# Designing a nanobody against a Pseudoalteromonas PepSY-family protein

The target is a peptidase propeptide and YPEB domain-containing protein from Pseudoalteromonas, possibly just one domain of it.

Target sequence: MHYFNIIFLVLILSFPSFTDANNRAKQKAIGKKQAASLVQQKYPGKVLKIKDFKKHYKVRVLQPKGRVLDVTVNKKSGLVKKGKN

Starting nanobody, numbered sequentially along the chain: QVQLQESGGGLVQPGGSLRLSCIASGRTFSDALLGWFRQVPGKERTFVSGIDNENGDTYYVNSVKGRFTISRDRAKNTVYLQMNSLKPEDTAVYYCAAWDFDGWREYWGQGTQVTVSS

All structures and binding effects here are model predictions, and experiments might show something different.

## 1. L33I, N53W and N55G

The parent, meaning the best design so far, is the starting nanobody. Its Leu33 in CDR1 rests against target Arg60 and Val68, while Asn53 and Asn55 in CDR2 make no lasting contact. What do L33I, N53W and N55G do together?

Prediction: The mutant is strongly disfavored by the calculation. It has no reliable docked position, and any of the three swaps could be responsible.

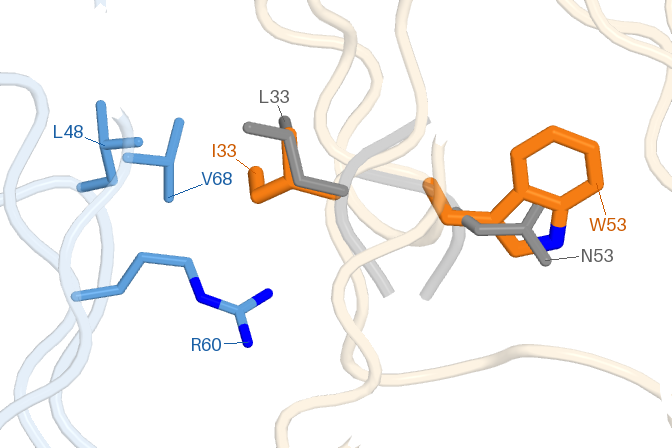
L33I and N53W near target Leu48, Arg60 and Val68, with old side chains in gray, new ones in orange and target residues in blue. The close-ups each come from a single predicted structure, whose polar contacts are dashed; only those that persist from model to model count as bonds in the text.

## 2. E106D

The binder's Glu106, in CDR3, has no stable partner on the target. Does shortening it with E106D matter?

Prediction: Computed binding is essentially unchanged, and the parent stays. Asp106 finds no partner either, which probably explains the indifference.

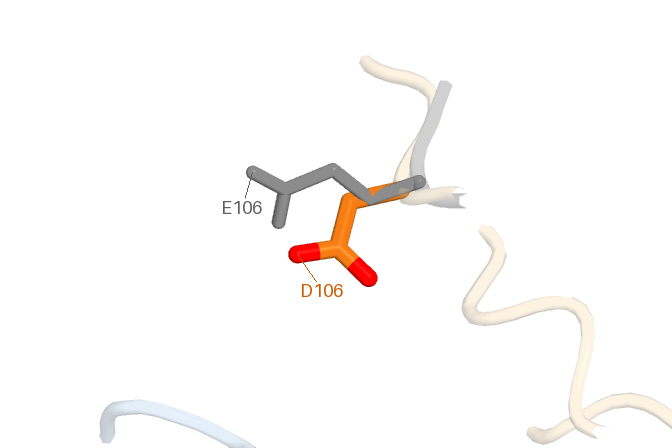
E106D, with no target residue near enough to be drawn.

## 3. A32G, Y59D and F101L

The binder's Ala32 grazes target Arg60, and its Tyr59 in CDR2 lies against target Lys46 and Leu48. Phe101 in CDR3 sits among target Lys49, Lys51, Lys58, Val59, Arg60 and Asp70, with a backbone hydrogen bond to Lys58. How does A32G with Y59D and F101L fare?

Prediction: This is a much poorer predicted binder, with no dependable pose. Removing two aromatic rings plausibly costs packing against the long stems of lysine and arginine, though the swaps are not separated.

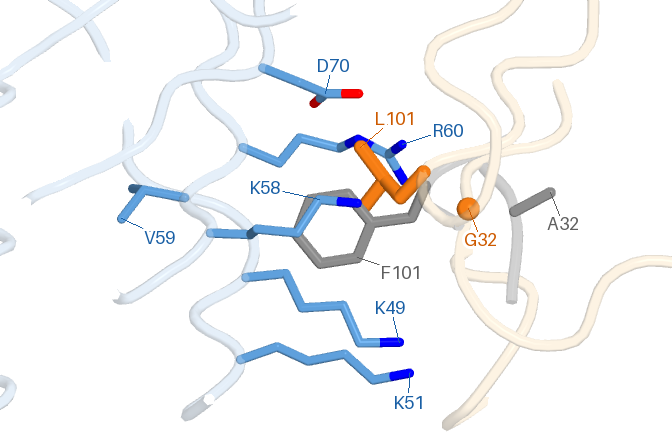
F101L and A32G laid onto the parent's pose, with target Lys49, Lys51, Lys58, Val59, Arg60 and Asp70.

## 4. D31N, D52W and Y59A

Asp31 in the binder's CDR1 forms salt bridges with target Lys49 and Lys51, and Asp52 in CDR2 also pairs with Lys49. Binder Tyr59 covers target Lys46 and Leu48. What follows from D31N, D52W and Y59A?

Prediction: The predicted effect is strongly negative. No clear binding mode emerges, perhaps because the mutant gives up both a ring and negative charge facing a lysine-rich strand.

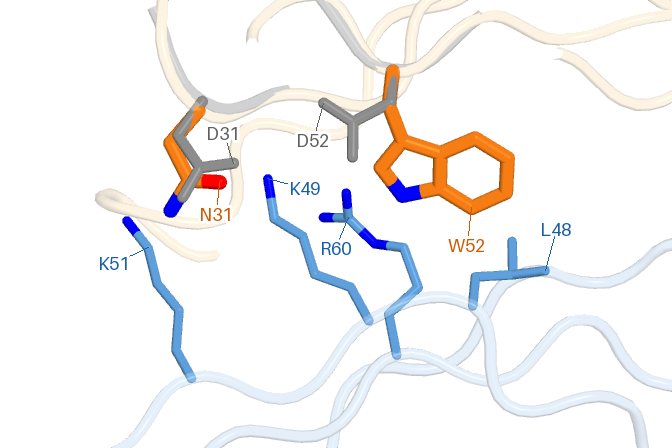
D52W and D31N superimposed on the parent's pose, beside target Leu48, Lys49, Lys51 and Arg60.

## 5. D31I, D52E and E54W

The binder's Asp31, Asp52 and Glu54 all pair with target Lys49, and Asp31 reaches Lys51 too. What if D31I and E54W make two of them hydrophobic while D52E lengthens the third?

Prediction: The mutant is predicted to bind far more weakly and cannot be placed with confidence. One lengthened acid probably cannot stand in for the whole acidic cluster.

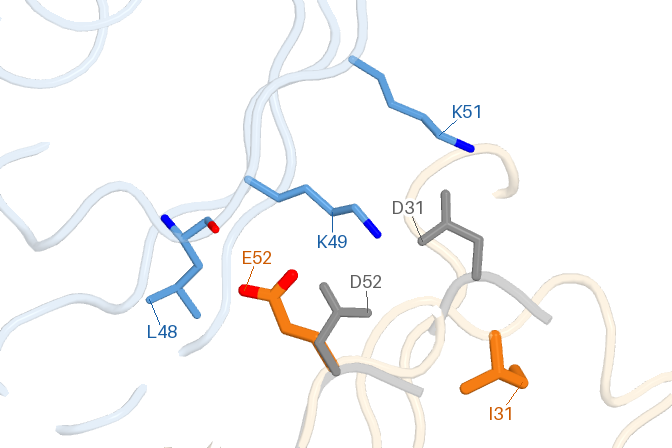
D52E and D31I laid onto the parent's pose, near target Leu48, Lys49 and Lys51.

## 6. L33I

Binder Leu33 touches target Arg60 and Val68. What does L33I do alone, changing shape but not size?

Prediction: The swap is predicted to impair binding, though less than the first mutant did. The pose becomes uncertain. Isoleucine branches closer to the backbone, which may fit this spot less well.

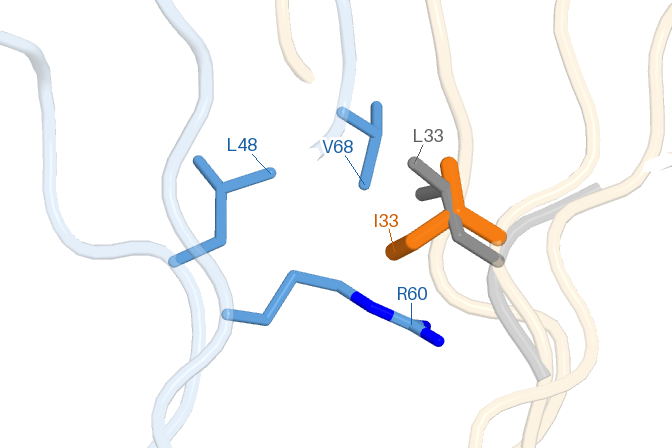
L33I with target Leu48, Arg60 and Val68.

## 7. E54A

Glu54 in the binder's CDR2 forms a salt bridge with target Lys49. What happens when E54A trims it to a methyl group?

Prediction: The calculation disfavors this mutant, and its docking is unsettled. Alanine cannot pair with lysine, so the charge probably helps anchor this parent.

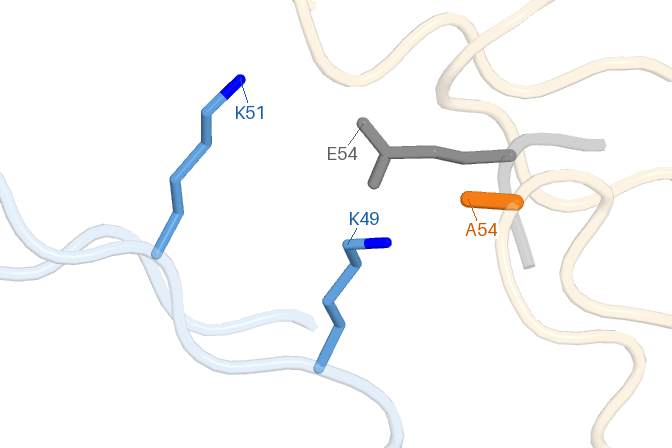
E54A beside target Lys49 and Lys51.

## 8. A32F, E54R and D100N

The binder's Ala32 and Asp100 only brush target Arg60, while its Glu54 pairs with target Lys49. How do A32F, E54R and D100N change things?

Prediction: Together they are predicted to impair binding severely, leaving no trustworthy pose. Two acids go and an arginine arrives opposite a positive surface, so repulsion is plausible. The bulk of the new Phe32 could also contribute.

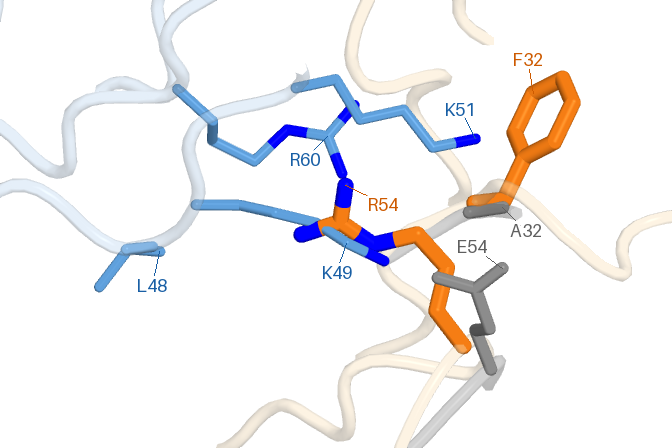
E54R and A32F overlaid on the parent's pose, with target Leu48, Lys49, Lys51 and Arg60.

## 9. Y59N

The ring of binder Tyr59 leans on target Lys46 and Leu48. What does a small polar amide do there, in Y59N?

Prediction: The mutant is a poorer predicted binder, without a well-defined pose. Asparagine likely offers too little surface to cover the leucine and the lysine's hydrocarbon stem.

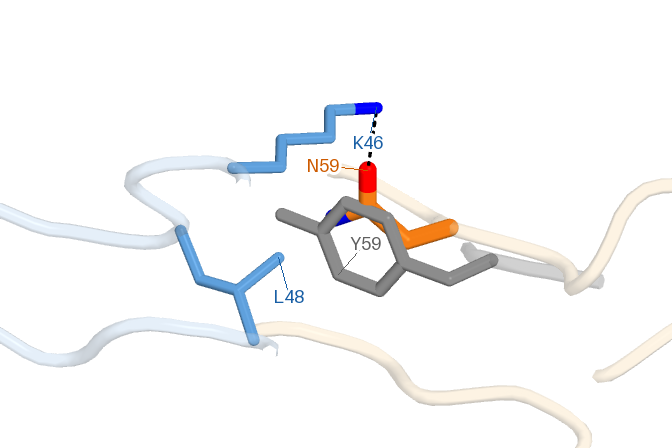
Y59N next to target Lys46 and Leu48.

## 10. D31W

Binder Asp31 pairs with both Lys49 and Lys51 of the target. How does a large aromatic compare, in D31W?

Prediction: This single swap has a large negative predicted effect, and no convincing complex forms. Tryptophan can lie along a lysine but cannot balance its charge, which suggests that this position needs its acid.

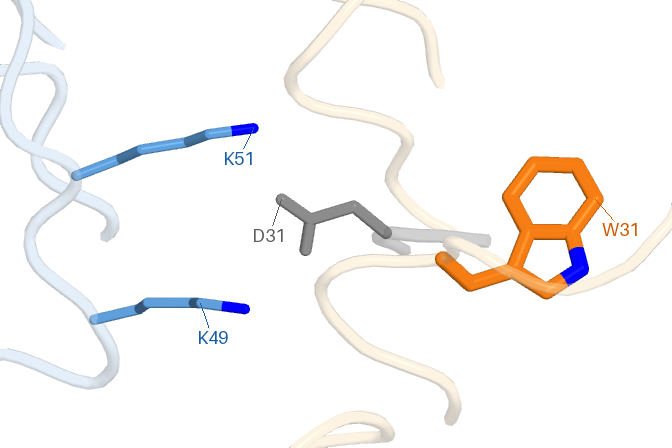
D31W facing target Lys49 and Lys51.

## 11. N53W, N55G and W99M

The binder's Asn53 and Asn55 have no consistent contacts. Trp99 in CDR3 touches target Val68 and makes a backbone hydrogen bond to target Arg60. What comes of N53W, N55G and W99M?

Prediction: The mutant is strongly favored by the calculation and becomes the parent, with all three swaps carried forward.

Met99 keeps the old contacts, while Trp53 and Gly55 stay clear of the target. In the binder's framework, Phe37 moves from target Gly66 to Val68, and Phe47 gains contact with Val68 and a backbone-to-backbone hydrogen bond with Gly66. Binder Glu54 loses its salt bridge to target Lys49, and binder Tyr59 leaves target Lys46. A slimmer, flexible methionine may let the framework settle closer, but no swap here is tested alone.

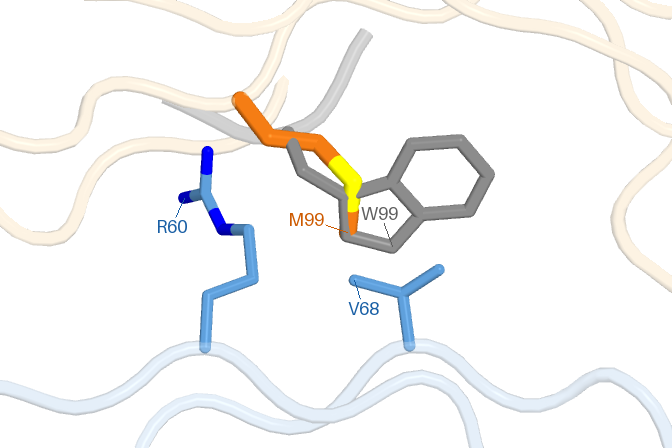
W99M with target Arg60 and Val68.

## 12. Y59G

In the new parent, binder Tyr59 touches only target Leu48. What happens when Y59G removes the side chain?

Prediction: The mutant is predicted to bind much more weakly, and its placement is unreliable. As with asparagine, Leu48 probably loses its cover, and glycine may loosen the binder's backbone too.

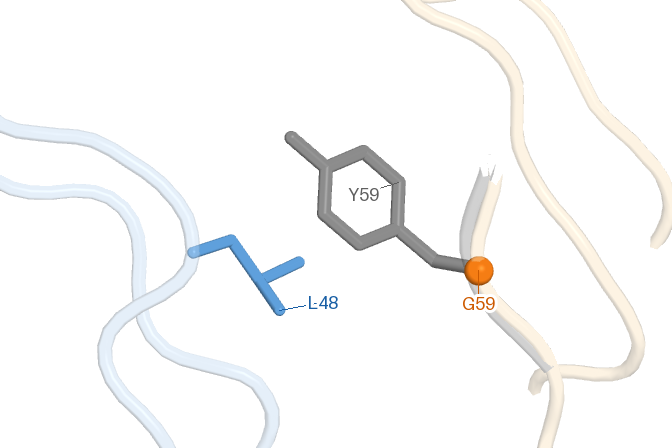
Y59G laid onto the parent's pose, opposite target Leu48.

## 13. L33I, Y59T and F101Y

Binder Leu33 now meets target Arg60, and binder Tyr59 meets target Leu48. Phe101 in CDR3 contacts target Lys49, Ile50, Lys51, Lys58, Val59 and Arg60, with a backbone hydrogen bond to Lys58. What is the effect of L33I, Y59T and F101Y?

Prediction: The calculation heavily disfavors the combination and finds no secure pose. L33I and smaller residues at 59 have each been disfavored alone, so the result says little about F101Y.

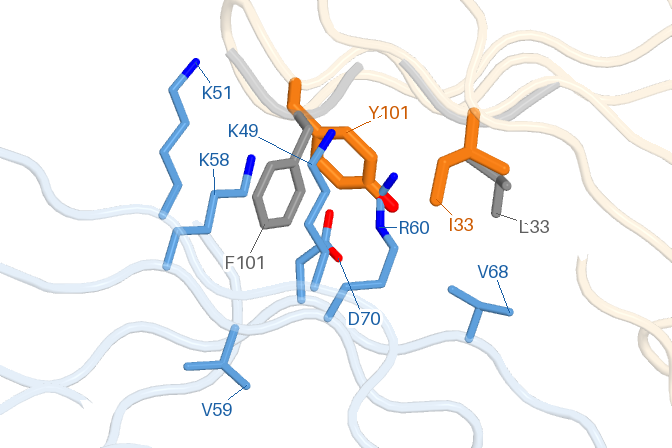
F101Y and L33I overlaid on the parent's pose, with target Lys49, Lys51, Lys58, Val59, Arg60, Val68 and Asp70.

## 14. E54K, D57R and F101H

The binder's Glu54 and Asp57 in CDR2 have no persistent contacts in this parent, while its Phe101 lies across target residues 49 to 51 and 58 to 60. How do E54K, D57R and F101H fare?

Prediction: The predicted effect is sharply negative, with no credible docking. Charge reversals could repel this basic target even without direct contact, and histidine is smaller and more polar than phenylalanine. Either explanation could apply.

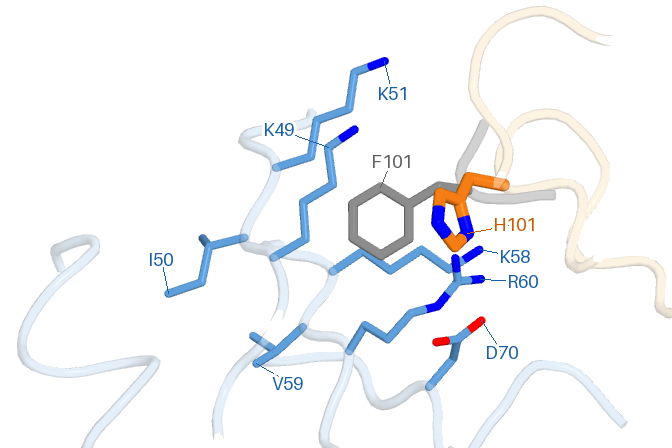
F101H laid onto the parent's pose, among target Lys49, Ile50, Lys51, Lys58, Val59, Arg60 and Asp70.

## 15. L33G, Y59M and D102E

Binder Leu33 and Tyr59 rest on target Arg60 and Leu48 respectively, and Asp102 in CDR3 just reaches target Lys51. What about L33G, Y59M and D102E?

Prediction: This mutant is a far poorer predicted binder, and its position is unresolved. Since D102E preserves charge, lost packing at 33 or 59 is the likelier cause, though neither swap is isolated.

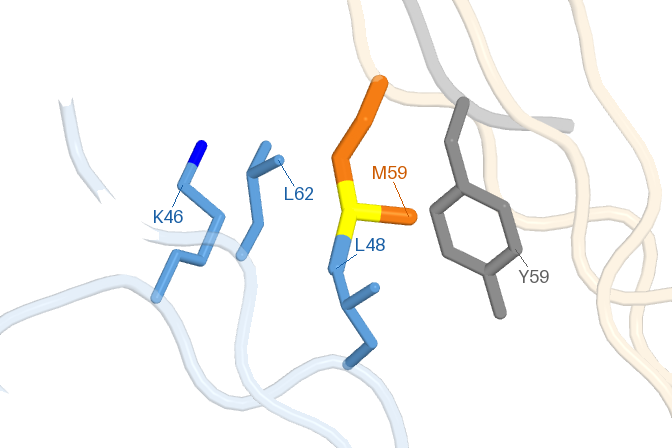
Y59M near target Lys46, Leu48 and Leu62.

## 16. E106D

Binder Glu106 still has no regular partner on the target. What does E106D do in a parent carrying Trp53, Gly55 and Met99?

Prediction: It is predicted to improve binding, and this mutant becomes the parent.

The pose shifts, and Asp106 forms a salt bridge with target Arg60. Binder Tyr59 regains target Lys46, and framework Val61 meets target Lys65. Binder Met99 now lies against Arg60, giving up its hydrogen bond there and its contact with target Val68, while binder Leu33 leaves Arg60. The shorter acid seems to suit the shifted arrangement. Because it made no difference in the starting design, its value apparently depends on the swaps made since.

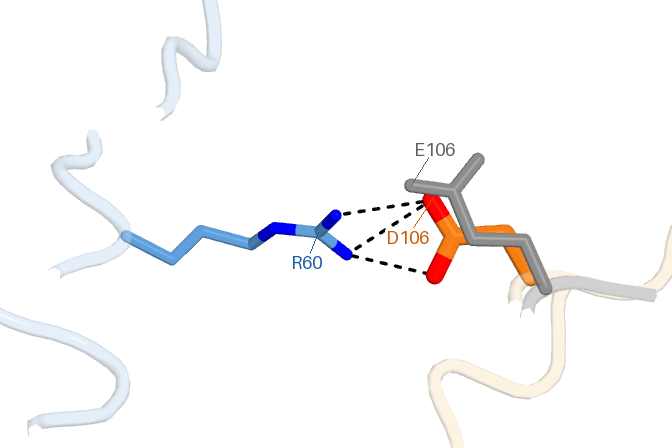
E106D and target Arg60, with the old binder laid onto the new pose.

## 17. F101Y

Binder Phe101 now lies against target Lys49 and Arg60, with a backbone hydrogen bond to Lys51. Does adding a hydroxyl through F101Y matter?

Prediction: The predicted effect is about neutral, so the parent keeps Phe101. Tyr101 makes the same contacts, and binder Leu33 picks up target Leu48. The shared ring probably does the work.

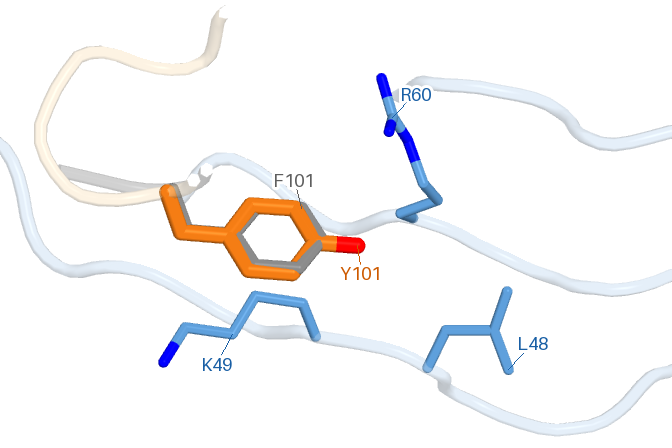
F101Y with target Leu48, Lys49 and Arg60.

## What this target wants from a binder

The best design is mutant 16, carrying N53W, N55G, W99M and E106D. It has a confidently modelled interface and is predicted to bind far more tightly than the start.

Its sequence: QVQLQESGGGLVQPGGSLRLSCIASGRTFSDALLGWFRQVPGKERTFVSGIDWEGGDTYYVNSVKGRFTISRDRAKNTVYLQMNSLKPEDTAVYYCAAMDFDGWRDYWGQGTQVTVSS

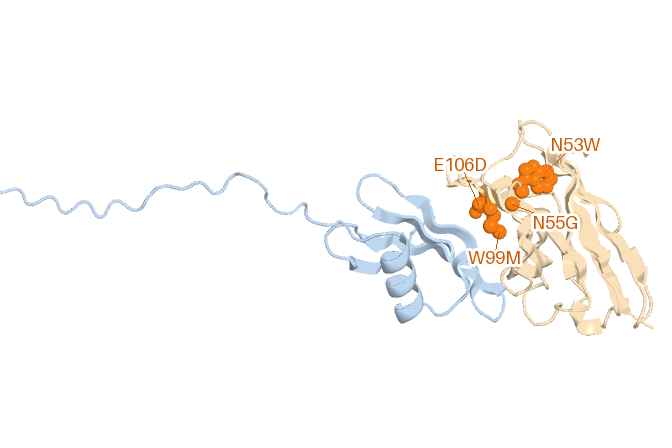
The final complex, with the target in pale blue, the binder in pale orange and side chains that differ from the start as orange spheres.

The predictions favor acids facing the target's basic strands. Binder Asp31 pairs with target Lys49 and Lys51, Asp102 with Lys51, Asp106 with Arg60, and framework Glu44 with Arg67.

They also favor aromatic rings across the nonpolar parts of that surface. Binder Tyr59 covers target Lys46 and Leu48, and position 101 accepts phenylalanine or tyrosine against Lys49 and Arg60. Binder Trp104 spans target Lys49, Lys51 and Lys58 to Arg60, and hydrogen-bonds to Asp70. Framework Phe37 meets target Val68, and Phe47 meets Leu62, Gly66 and Val68. Trp104 and the framework residues were never varied, so their importance is inferred from contacts. Methionine at binder position 99, against target Arg60, is favored in company with Trp53 and Gly55.

The predictions argue against replacing the binder's acid at 31, shrinking Tyr59, exchanging Leu33 for isoleucine or, in the starting design, trimming Glu54. Adding positive charge to CDR2 also looks unfavorable, although it was only tried alongside other swaps.